Biochemist: What are we starting from?

Structural biologist: A 63-residue minibinder against an SRPBCC domain-containing protein from Paracoccaceae. All structures and binding changes here are computed predictions, not laboratory measurements.

Biochemist: So these are the sequences.

Target: MTRNGITRSVRVPLAPGAAFDLFADGFDRWWPKEHCFCGEAALDRVFIDLEAMTWGEVTRDGHTALWGSILAAQKPDRLELGWQMDPRVSPWIPDPIAARASIVDLRFMPEPEGTLVTLRHHGFDRHGEGAEIMASVIVGLDRWAEWLADFATLAAGQEGPQD

Starting binder: NEEEEQEENMERVRRLMEMLEEFEEFLEELVESGEMTEEEAEEALKEMRRMIKDLIKDFFPFV

Predicted structure:
Amino acid sequence: MTRNGITRSVRVPLAPGAAFDLFADGFDRWWPKEHCFCGEAALDRVFIDLEAMTWGEVTRDGHTALWGSILAAQKPDRLELGWQMDPRVSPWIPDPIAARASIVDLRFMPEPEGTLVTLRHHGFDRHGEGAEIMASVIVGLDRWAEWLADFATLAAGQEGPQD
Amino acid sequence: NEEEEQEENMERVRRLMEMLEEFEEFLEELVESGEMTEEEAEEALKEMRRMIKDLIKDFFPFV
């Protein structure tokens, strides 16, 4: 089992542009809300903000905690997020140093009936101390498979007229 | 105190993830020997992951 990266894919019945938009603009609709810094009870929303080039969460009190920077956004093909969290403490907290972020790289590849969305989370060693634990938890517990399944479930519901 | 609790939590997670890795290696050996099917091993691994997720969620809520 390697600790420096993981790759997971899902197929969605959307054109690449729509898949990209649902992933980013729809982040709050598909991301499982227990997975955040503030806890589900305190969470107002999660976001991927392509104008500010950041992603993260907002609490019901209006406080923002960043999960990192957006390193690249090339719609519809590619979205690259910095996973910018400090693994030296428990629970993890935001890391102010962008150079320490690991990388979540998304590719949206067209297929005849939709899009193959491939996610690679890599560069865990950039975090420094605690990187091995962060990688072992994310990779060993297979978390991106579960999170991408939630995205794919939402995407499958986009077949009819918009509500 | 908080720093002692944090170090204890981190060490507990390290040990749980080490146990998961050892368990996975053990399951691979059983599949190779024919004592377990790949499907049985996959189900056992999923169950151990579920147990670990439950054990760490109060002090590793993000994951």
């Amino acid at each position: 089992m390697t600790r420096n990266g993981i790759t997971r894919s899902v197929r969605v019945p959307l054109a690449p542009g729509a898949a990209f938009d649902l992933f980013a603009d729809g982040f709050d609709r598909w991301w499982p809300k227990e997975h955040c810094f503030c806890g589900e009870a305190a969470l107002d929303r999660v976001f991927i903000d392509l104008e500010a080039m950041t992603w993260g969460e907002v609490t019901r009190d209006g406080h923002t905690a960043l999960w990192g920077s957006i390193l690249a956004a090339q719609k519809p093909d590619r979205l690259e997020l910095g996973w910018q969290m400090d693994p030296r403490v428990s629970p993890w907290i935001p890391d102010p140093i962008a150079a320490r972020a690991s990388i979540v790289d998304l590719r949206f590849m067209p297929e005849p009936e939709g899009t193959l969305v491939t996610l690679r989370h890599h560069g865990f060693d950039r975090h420094g101390e605690g990187a091995e634990i962060m990688a072992s938890v994310i990779v060993g517990l297979d978390r991106w498979a579960e999170w991408l399944a939630d995205f794919a479930t939402l995407a499958a519901g986009q077949e009819g007229p918009q509500d | 105190n908080e720093e002692e609790e944090q170090e204890e939590n981190m060490e507990r997670v390290r040990r749980l993830m080490e146990m998961l890795e050892e368990f996975e290696e053990f399951l691979e050996e059983l599949v190779e020997s024919g004592e377990m099917t790949e499907e049985e091993a996959e189900e056992a691994l999923k169950e151990m992951r579920r147990m670990i997720k439950d054990l760490i969620k109060d002090f590793f809520p993000f994951v």

How does the binder sit?

Structural biologist: It has two helices and a short tail. The first helix lies along target residues Val89, Ser90 and Ile133 to Leu141, and the second meets the target from Gly140 to Glu146. In the tail, Phe62 enters a pocket lined by the target's His35, Cys36, Phe37, Trp67, Trp83 and Met85. Each trial is compared with the reference, the best design so far.

Biochemist: What does R14Y/R49Q/F62L do?

Structural biologist: Predicted affinity decreases. Tyr14 still touches the target's Ile133, and Leu62 keeps the pocket contacts. Gln49, on the second helix, retains the hydrogen bond to the target's Gly140 backbone but loses Asp142. Removing a positive charge near that acid, or filling the pocket less fully, could be responsible.

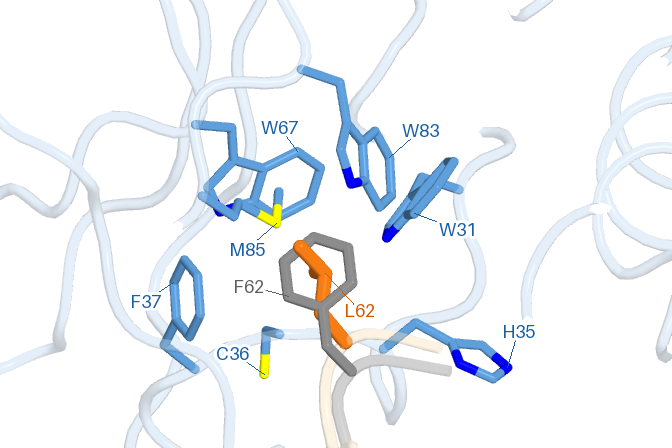
F62L near target Trp31, Phe37 and Trp83, with the old side chain gray, the new one orange and target residues blue. Throughout, dashed lines are the polar contacts of just the one model drawn; a bond that most other predictions lack is treated as absent in the text.

Biochemist: And K53R, on the second helix?

Structural biologist: A predicted gain, so it becomes the reference. Like lysine, arginine forms a salt bridge with the target's Glu146 beside the like-charged Arg143, though it gives up Leu141. Meanwhile, binder Phe62 adds contacts with target Trp31, Trp92 and Trp147, so the benefit may come from a better-seated tail.

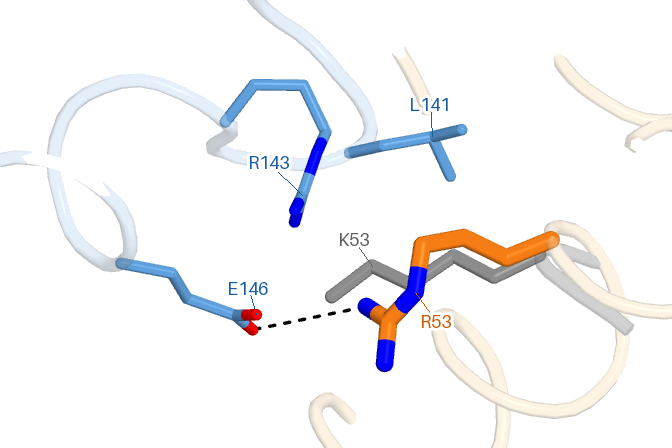
K53R with target Leu141, Arg143 and Glu146.

Biochemist: What about F62Y?

Structural biologist: Predicted affinity decreases sharply. Tyrosine stays in the pocket but loses the target's Trp31, Trp92 and Trp147. Its only addition is a hydroxyl, which is probably costly to bury among these largely nonpolar side chains.

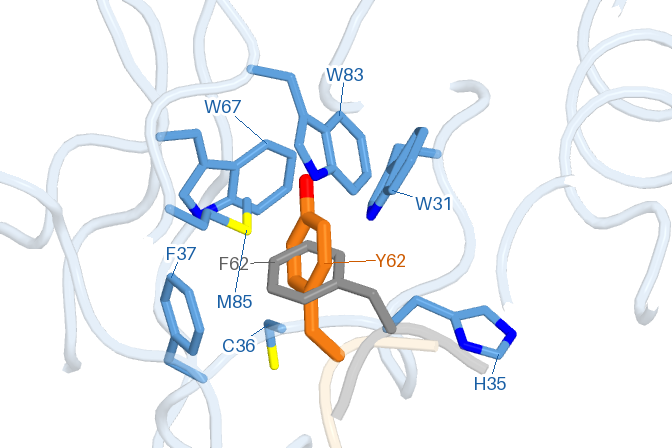
F62Y with target Trp31, Phe37, Trp67 and Trp83.

Biochemist: How does M10W/P61T/V63L fare?

Structural biologist: It brings a predicted loss. On the first helix, Trp10 adds target Val89 and Ser90. In the tail, Thr61 gives up proline's packing against target Pro91 and its backbone hydrogen bond to His35, while Leu63 loses the backbone bond to Arg143. Binder Arg53 also loses its salt bridge.

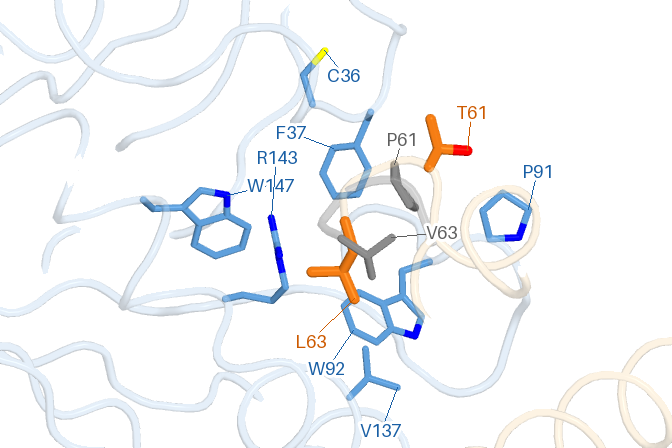
V63L and P61T with target Phe37, Pro91, Trp92 and Val137.

Biochemist: And V63L alone?

Structural biologist: Predicted affinity is about the same, and the reference stays. Leucine reaches the target's Trp92, Ile138 and Trp147 but drops Leu141 and the Arg143 bond, apparently an even trade. That points toward M10W, P61T or the combination for the previous loss.

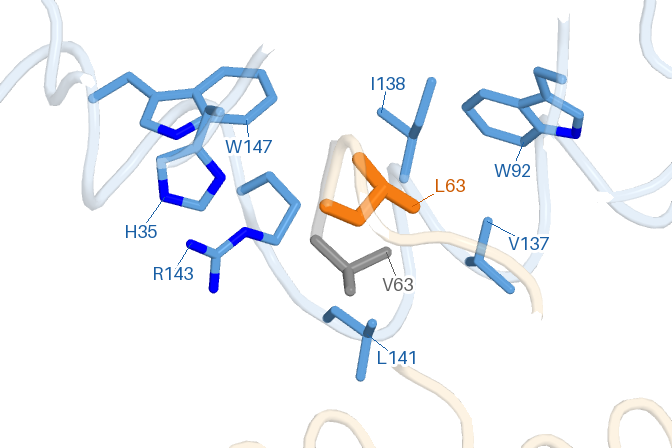
V63L with target Trp92, Val137, Ile138 and Trp147.

Biochemist: What happens with L20I/R53I/F62L?

Structural biologist: The result is a predicted loss. Position 20, on the first helix, only grazes the target either way. Ile53 cannot form the salt bridge to target Glu146, and the smaller Leu62 loses target Trp31, His35, Trp92 and Trp147. Either could matter.

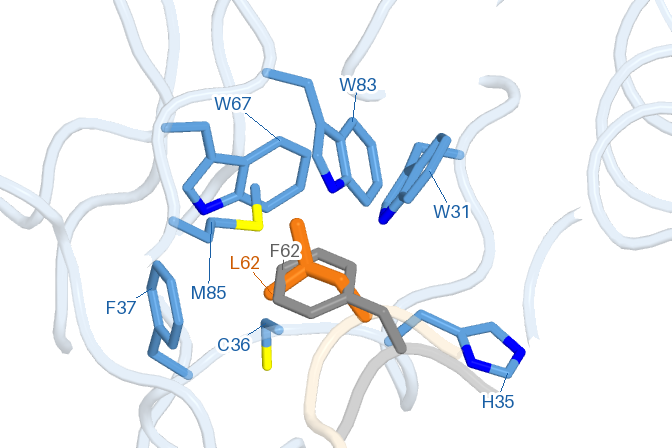
F62L with target Trp31, His35, Phe37 and Trp83.

Biochemist: And R14H/R49I/F62Y?

Structural biologist: A large predicted loss, with no reliable binding pose from which to read new contacts. The replaced arginines touch target Ile133 and the Gly140 to Asp142 stretch in the reference, but F62Y is harmful enough alone that neither can be judged.

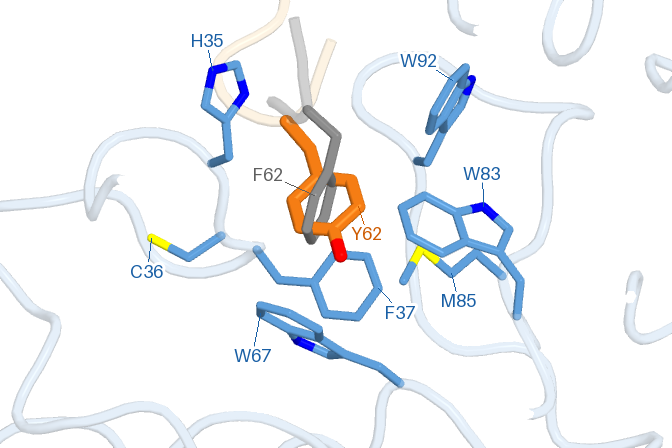
F62Y with target Phe37, Trp67, Trp83 and Trp92.

Biochemist: What does Q6R/R53K/F62W give?

Structural biologist: No clear change in predicted affinity, so we keep the reference. Arg6, on the first helix, loses glutamine's hydrogen bond to the target's Ser90 backbone, while Lys53 keeps the salt bridge. Trp62 retains nearly all the pocket contacts, suggesting that size alone is not tyrosine's problem.

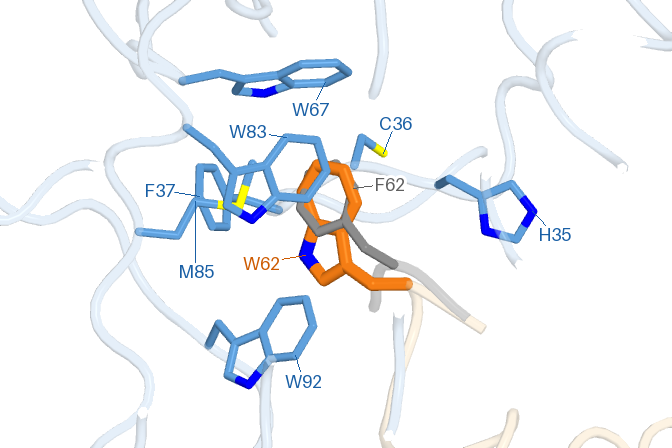
F62W with target Phe37, Trp67, Trp83 and Trp92.

Biochemist: How about R53F/F62Y/V63E?

Structural biologist: Predicted affinity decreases steeply, and the binder's placement is too uncertain to describe. Besides the unfavorable tyrosine, these substitutions remove the partner of target Glu146 and put a charge where valine meets target Val137 and Leu141.

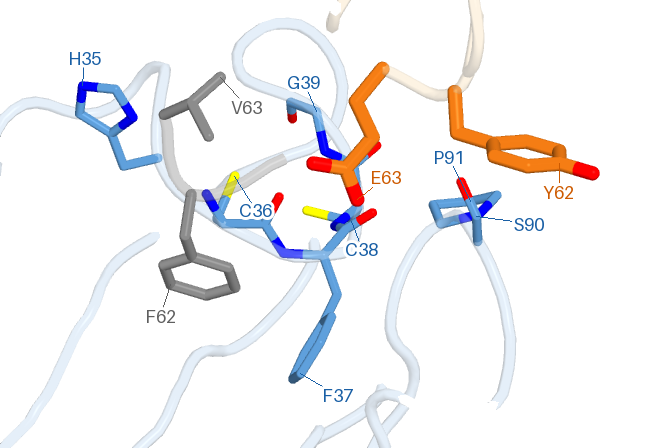
F62Y and V63E laid onto the reference pose, with target His35, Phe37 and Pro91.

Biochemist: And Q6R/L20Y/P61T?

Structural biologist: That gives a large predicted loss. Arg6 lacks the bond to target Ser90, Tyr20 merely brushes target Gly140, and Thr61 no longer rests on target Pro91. Binder Arg49 also loses its hydrogen bond to Gly140. Proline's rigidity may help shape the tail, but no substitution is isolated here.

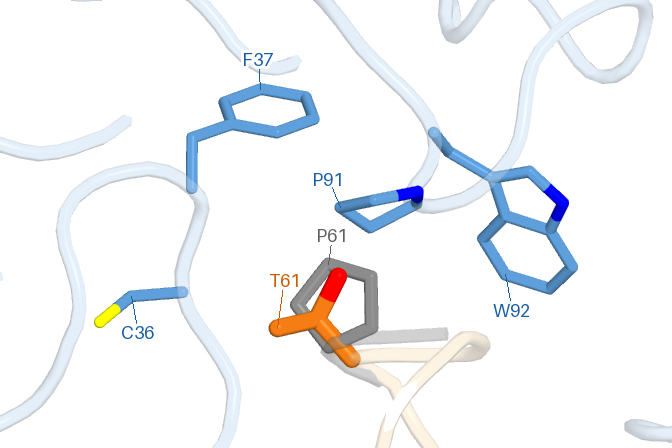
P61T with target Cys36, Phe37, Pro91 and Trp92.

Biochemist: What comes of R53K/P61K/F62M?

Structural biologist: Predicted affinity holds roughly steady, leaving the reference in place. Lys53 lacks the salt bridge here, and Lys61 loses target Pro91, so neither contact looks indispensable. Flexible, nonpolar Met62 reaches fewer pocket residues than phenylalanine but keeps the core, while binder Val63 gains target Trp92, Ile138 and Arg143.

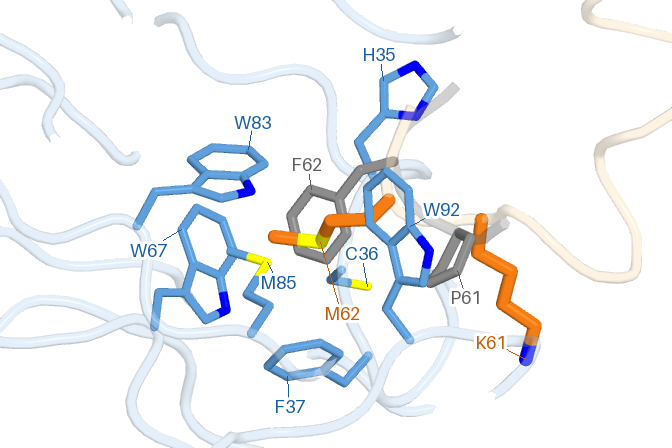
F62M and P61K with target Phe37, Trp67, Trp83 and Trp92.

Biochemist: And R15M/F59A/F62M?

Structural biologist: Predicted affinity increases, and all three carry forward. Position 15, on the first helix, makes no lasting target contact. Ala59, ending the second helix, keeps the backbone hydrogen bond to target Ser90, which needs no aromatic ring. Met62 occupies the pocket and gains a backbone bond to target His35. Binder Arg53 also bonds to His35, leaving Glu146. The credit cannot be divided.

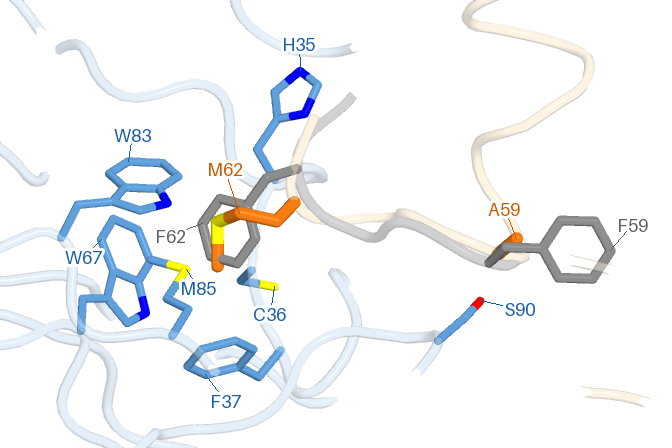
F62M and F59A with target His35, Phe37, Trp83 and Ser90.

Biochemist: What does M10I/A59M/P61I do?

Structural biologist: It produces a large predicted loss. Ile10 loses methionine's packing on target Val89 and Ser90 and scarcely reaches Ile133. Met59 keeps its backbone bond, and Ile61 touches target Cys36 and Pro91. However, binder Arg53 and Met62 both lose their bonds to target His35, which may reflect a shifted tail.

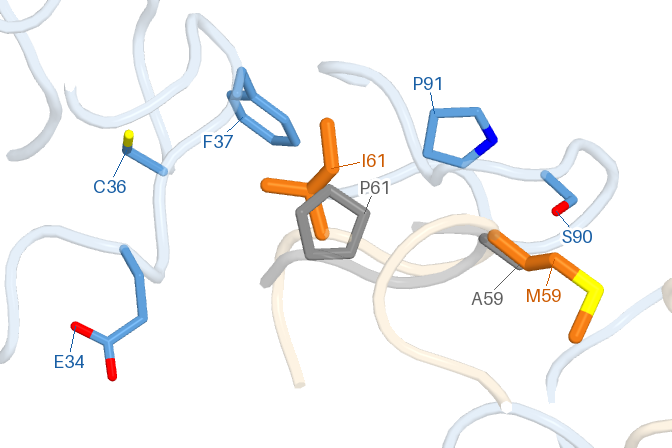
P61I and A59M with target Cys36, Ser90 and Pro91.

Biochemist: And R49V/R53K/A59E?

Structural biologist: Predicted affinity decreases greatly. Val49 loses arginine's hydrogen bond to target Gly140 and salt bridge to Asp142, while Glu59 loses the backbone bond to target Ser90. Lys53 pairs with target Glu146, but that apparently cannot make up for the missing anchors.

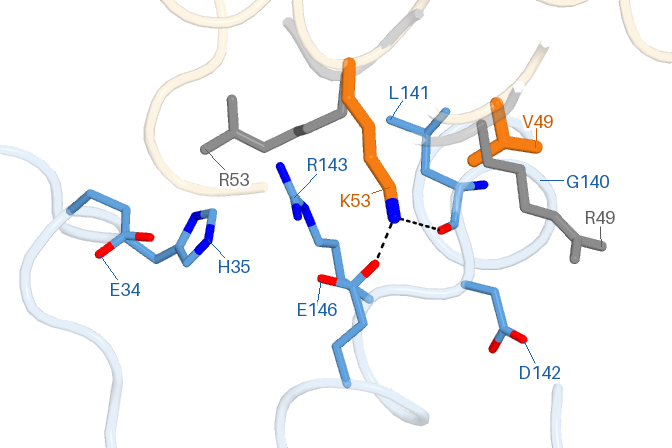
R53K and R49V with target Gly140, Asp142, Arg143 and Glu146.

Biochemist: How does Q6S/M10I/F60L turn out?

Structural biologist: It is a predicted gain and becomes the reference. Ser6 keeps the hydrogen bond to the target's Ser90 backbone with a shorter side chain, and Ile10 retains only target Val89. In the tail, Leu60 stays on target Trp92 and exchanges Ser90 and Ile133 for Val137. Smaller side chains may fit better together, though the contacts alone do not explain the gain. M10I is evidently acceptable in this setting.

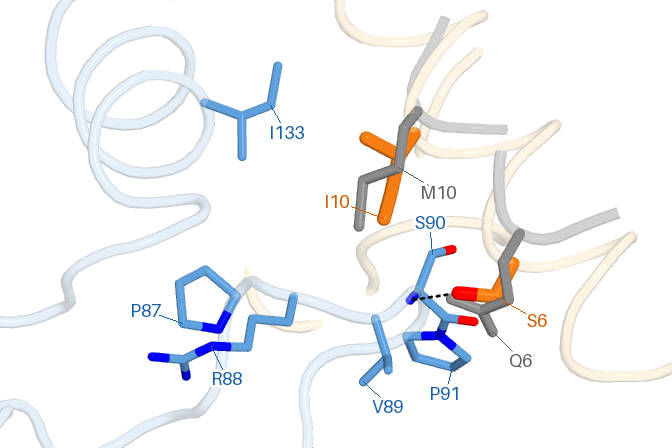
M10I and Q6S with target Val89, Ser90 and Ile133.

Biochemist: And N9D/R14E/A59R?

Structural biologist: A large predicted loss. Asp9, on the first helix, keeps asparagine's hydrogen bond to target Ser90, Arg59 adds another, and Glu14 packs against target Ile133. Yet binder Ile10 loses target Val89, and binder Pro61 and Met62 lose contacts with His35. The new charges or bulk may unsettle the fit despite the extra bond.

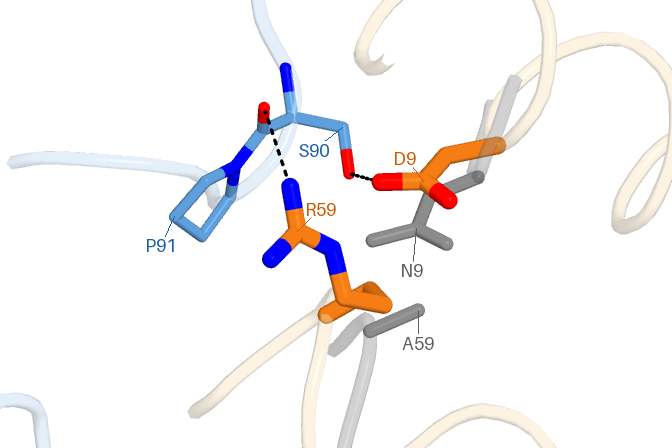
A59R and N9D with target Ser90 and Pro91.

Biochemist: Which design is best overall?

Structural biologist: The one carrying Q6S/M10I/R15M/K53R/F59A/F60L/F62M. It shows a large predicted gain over the start, and its interface is modelled with confidence.

Final binder: NEEEESEENIERVRMLMEMLEEFEEFLEELVESGEMTEEEAEEALKEMRRMIRDLIKDALPMV

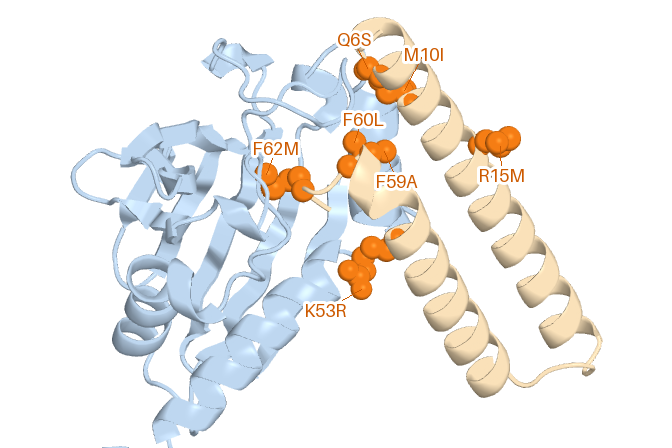
The final complex, with the target pale blue, the binder pale orange and side chains that differ from the start as orange spheres.

Biochemist: So what does this target want from a binder?

Structural biologist: The predictions favor a nonpolar tail, with methionine or phenylalanine at position 62 in the pocket around target Phe37, Trp67 and Trp83. Tryptophan appears tolerated there, while leucine occurs only in predicted losses, always with other substitutions. Leucine at 60 and valine or leucine at 63 cover target Trp92 and Val137. Proline at 61 is the safest choice, though lysine can be accommodated.

They also favor hydrogen bonds to target Ser90 from binder Ser6, Asn9 and the backbone of a small residue at 59. Nonpolar side chains at binder positions 10, 13, 17 and 52 cover target Val89, Ile133, Val137 and Leu141. Arginine is favored at 49, facing target Gly140 and Asp142, and at 53, even without a lasting salt bridge.

The clearest thing to avoid is tyrosine at 62. Replacing Arg49, removing the positive charge at 53, or putting a larger residue in place of Ala59 also accompanies predicted losses, although only in combinations.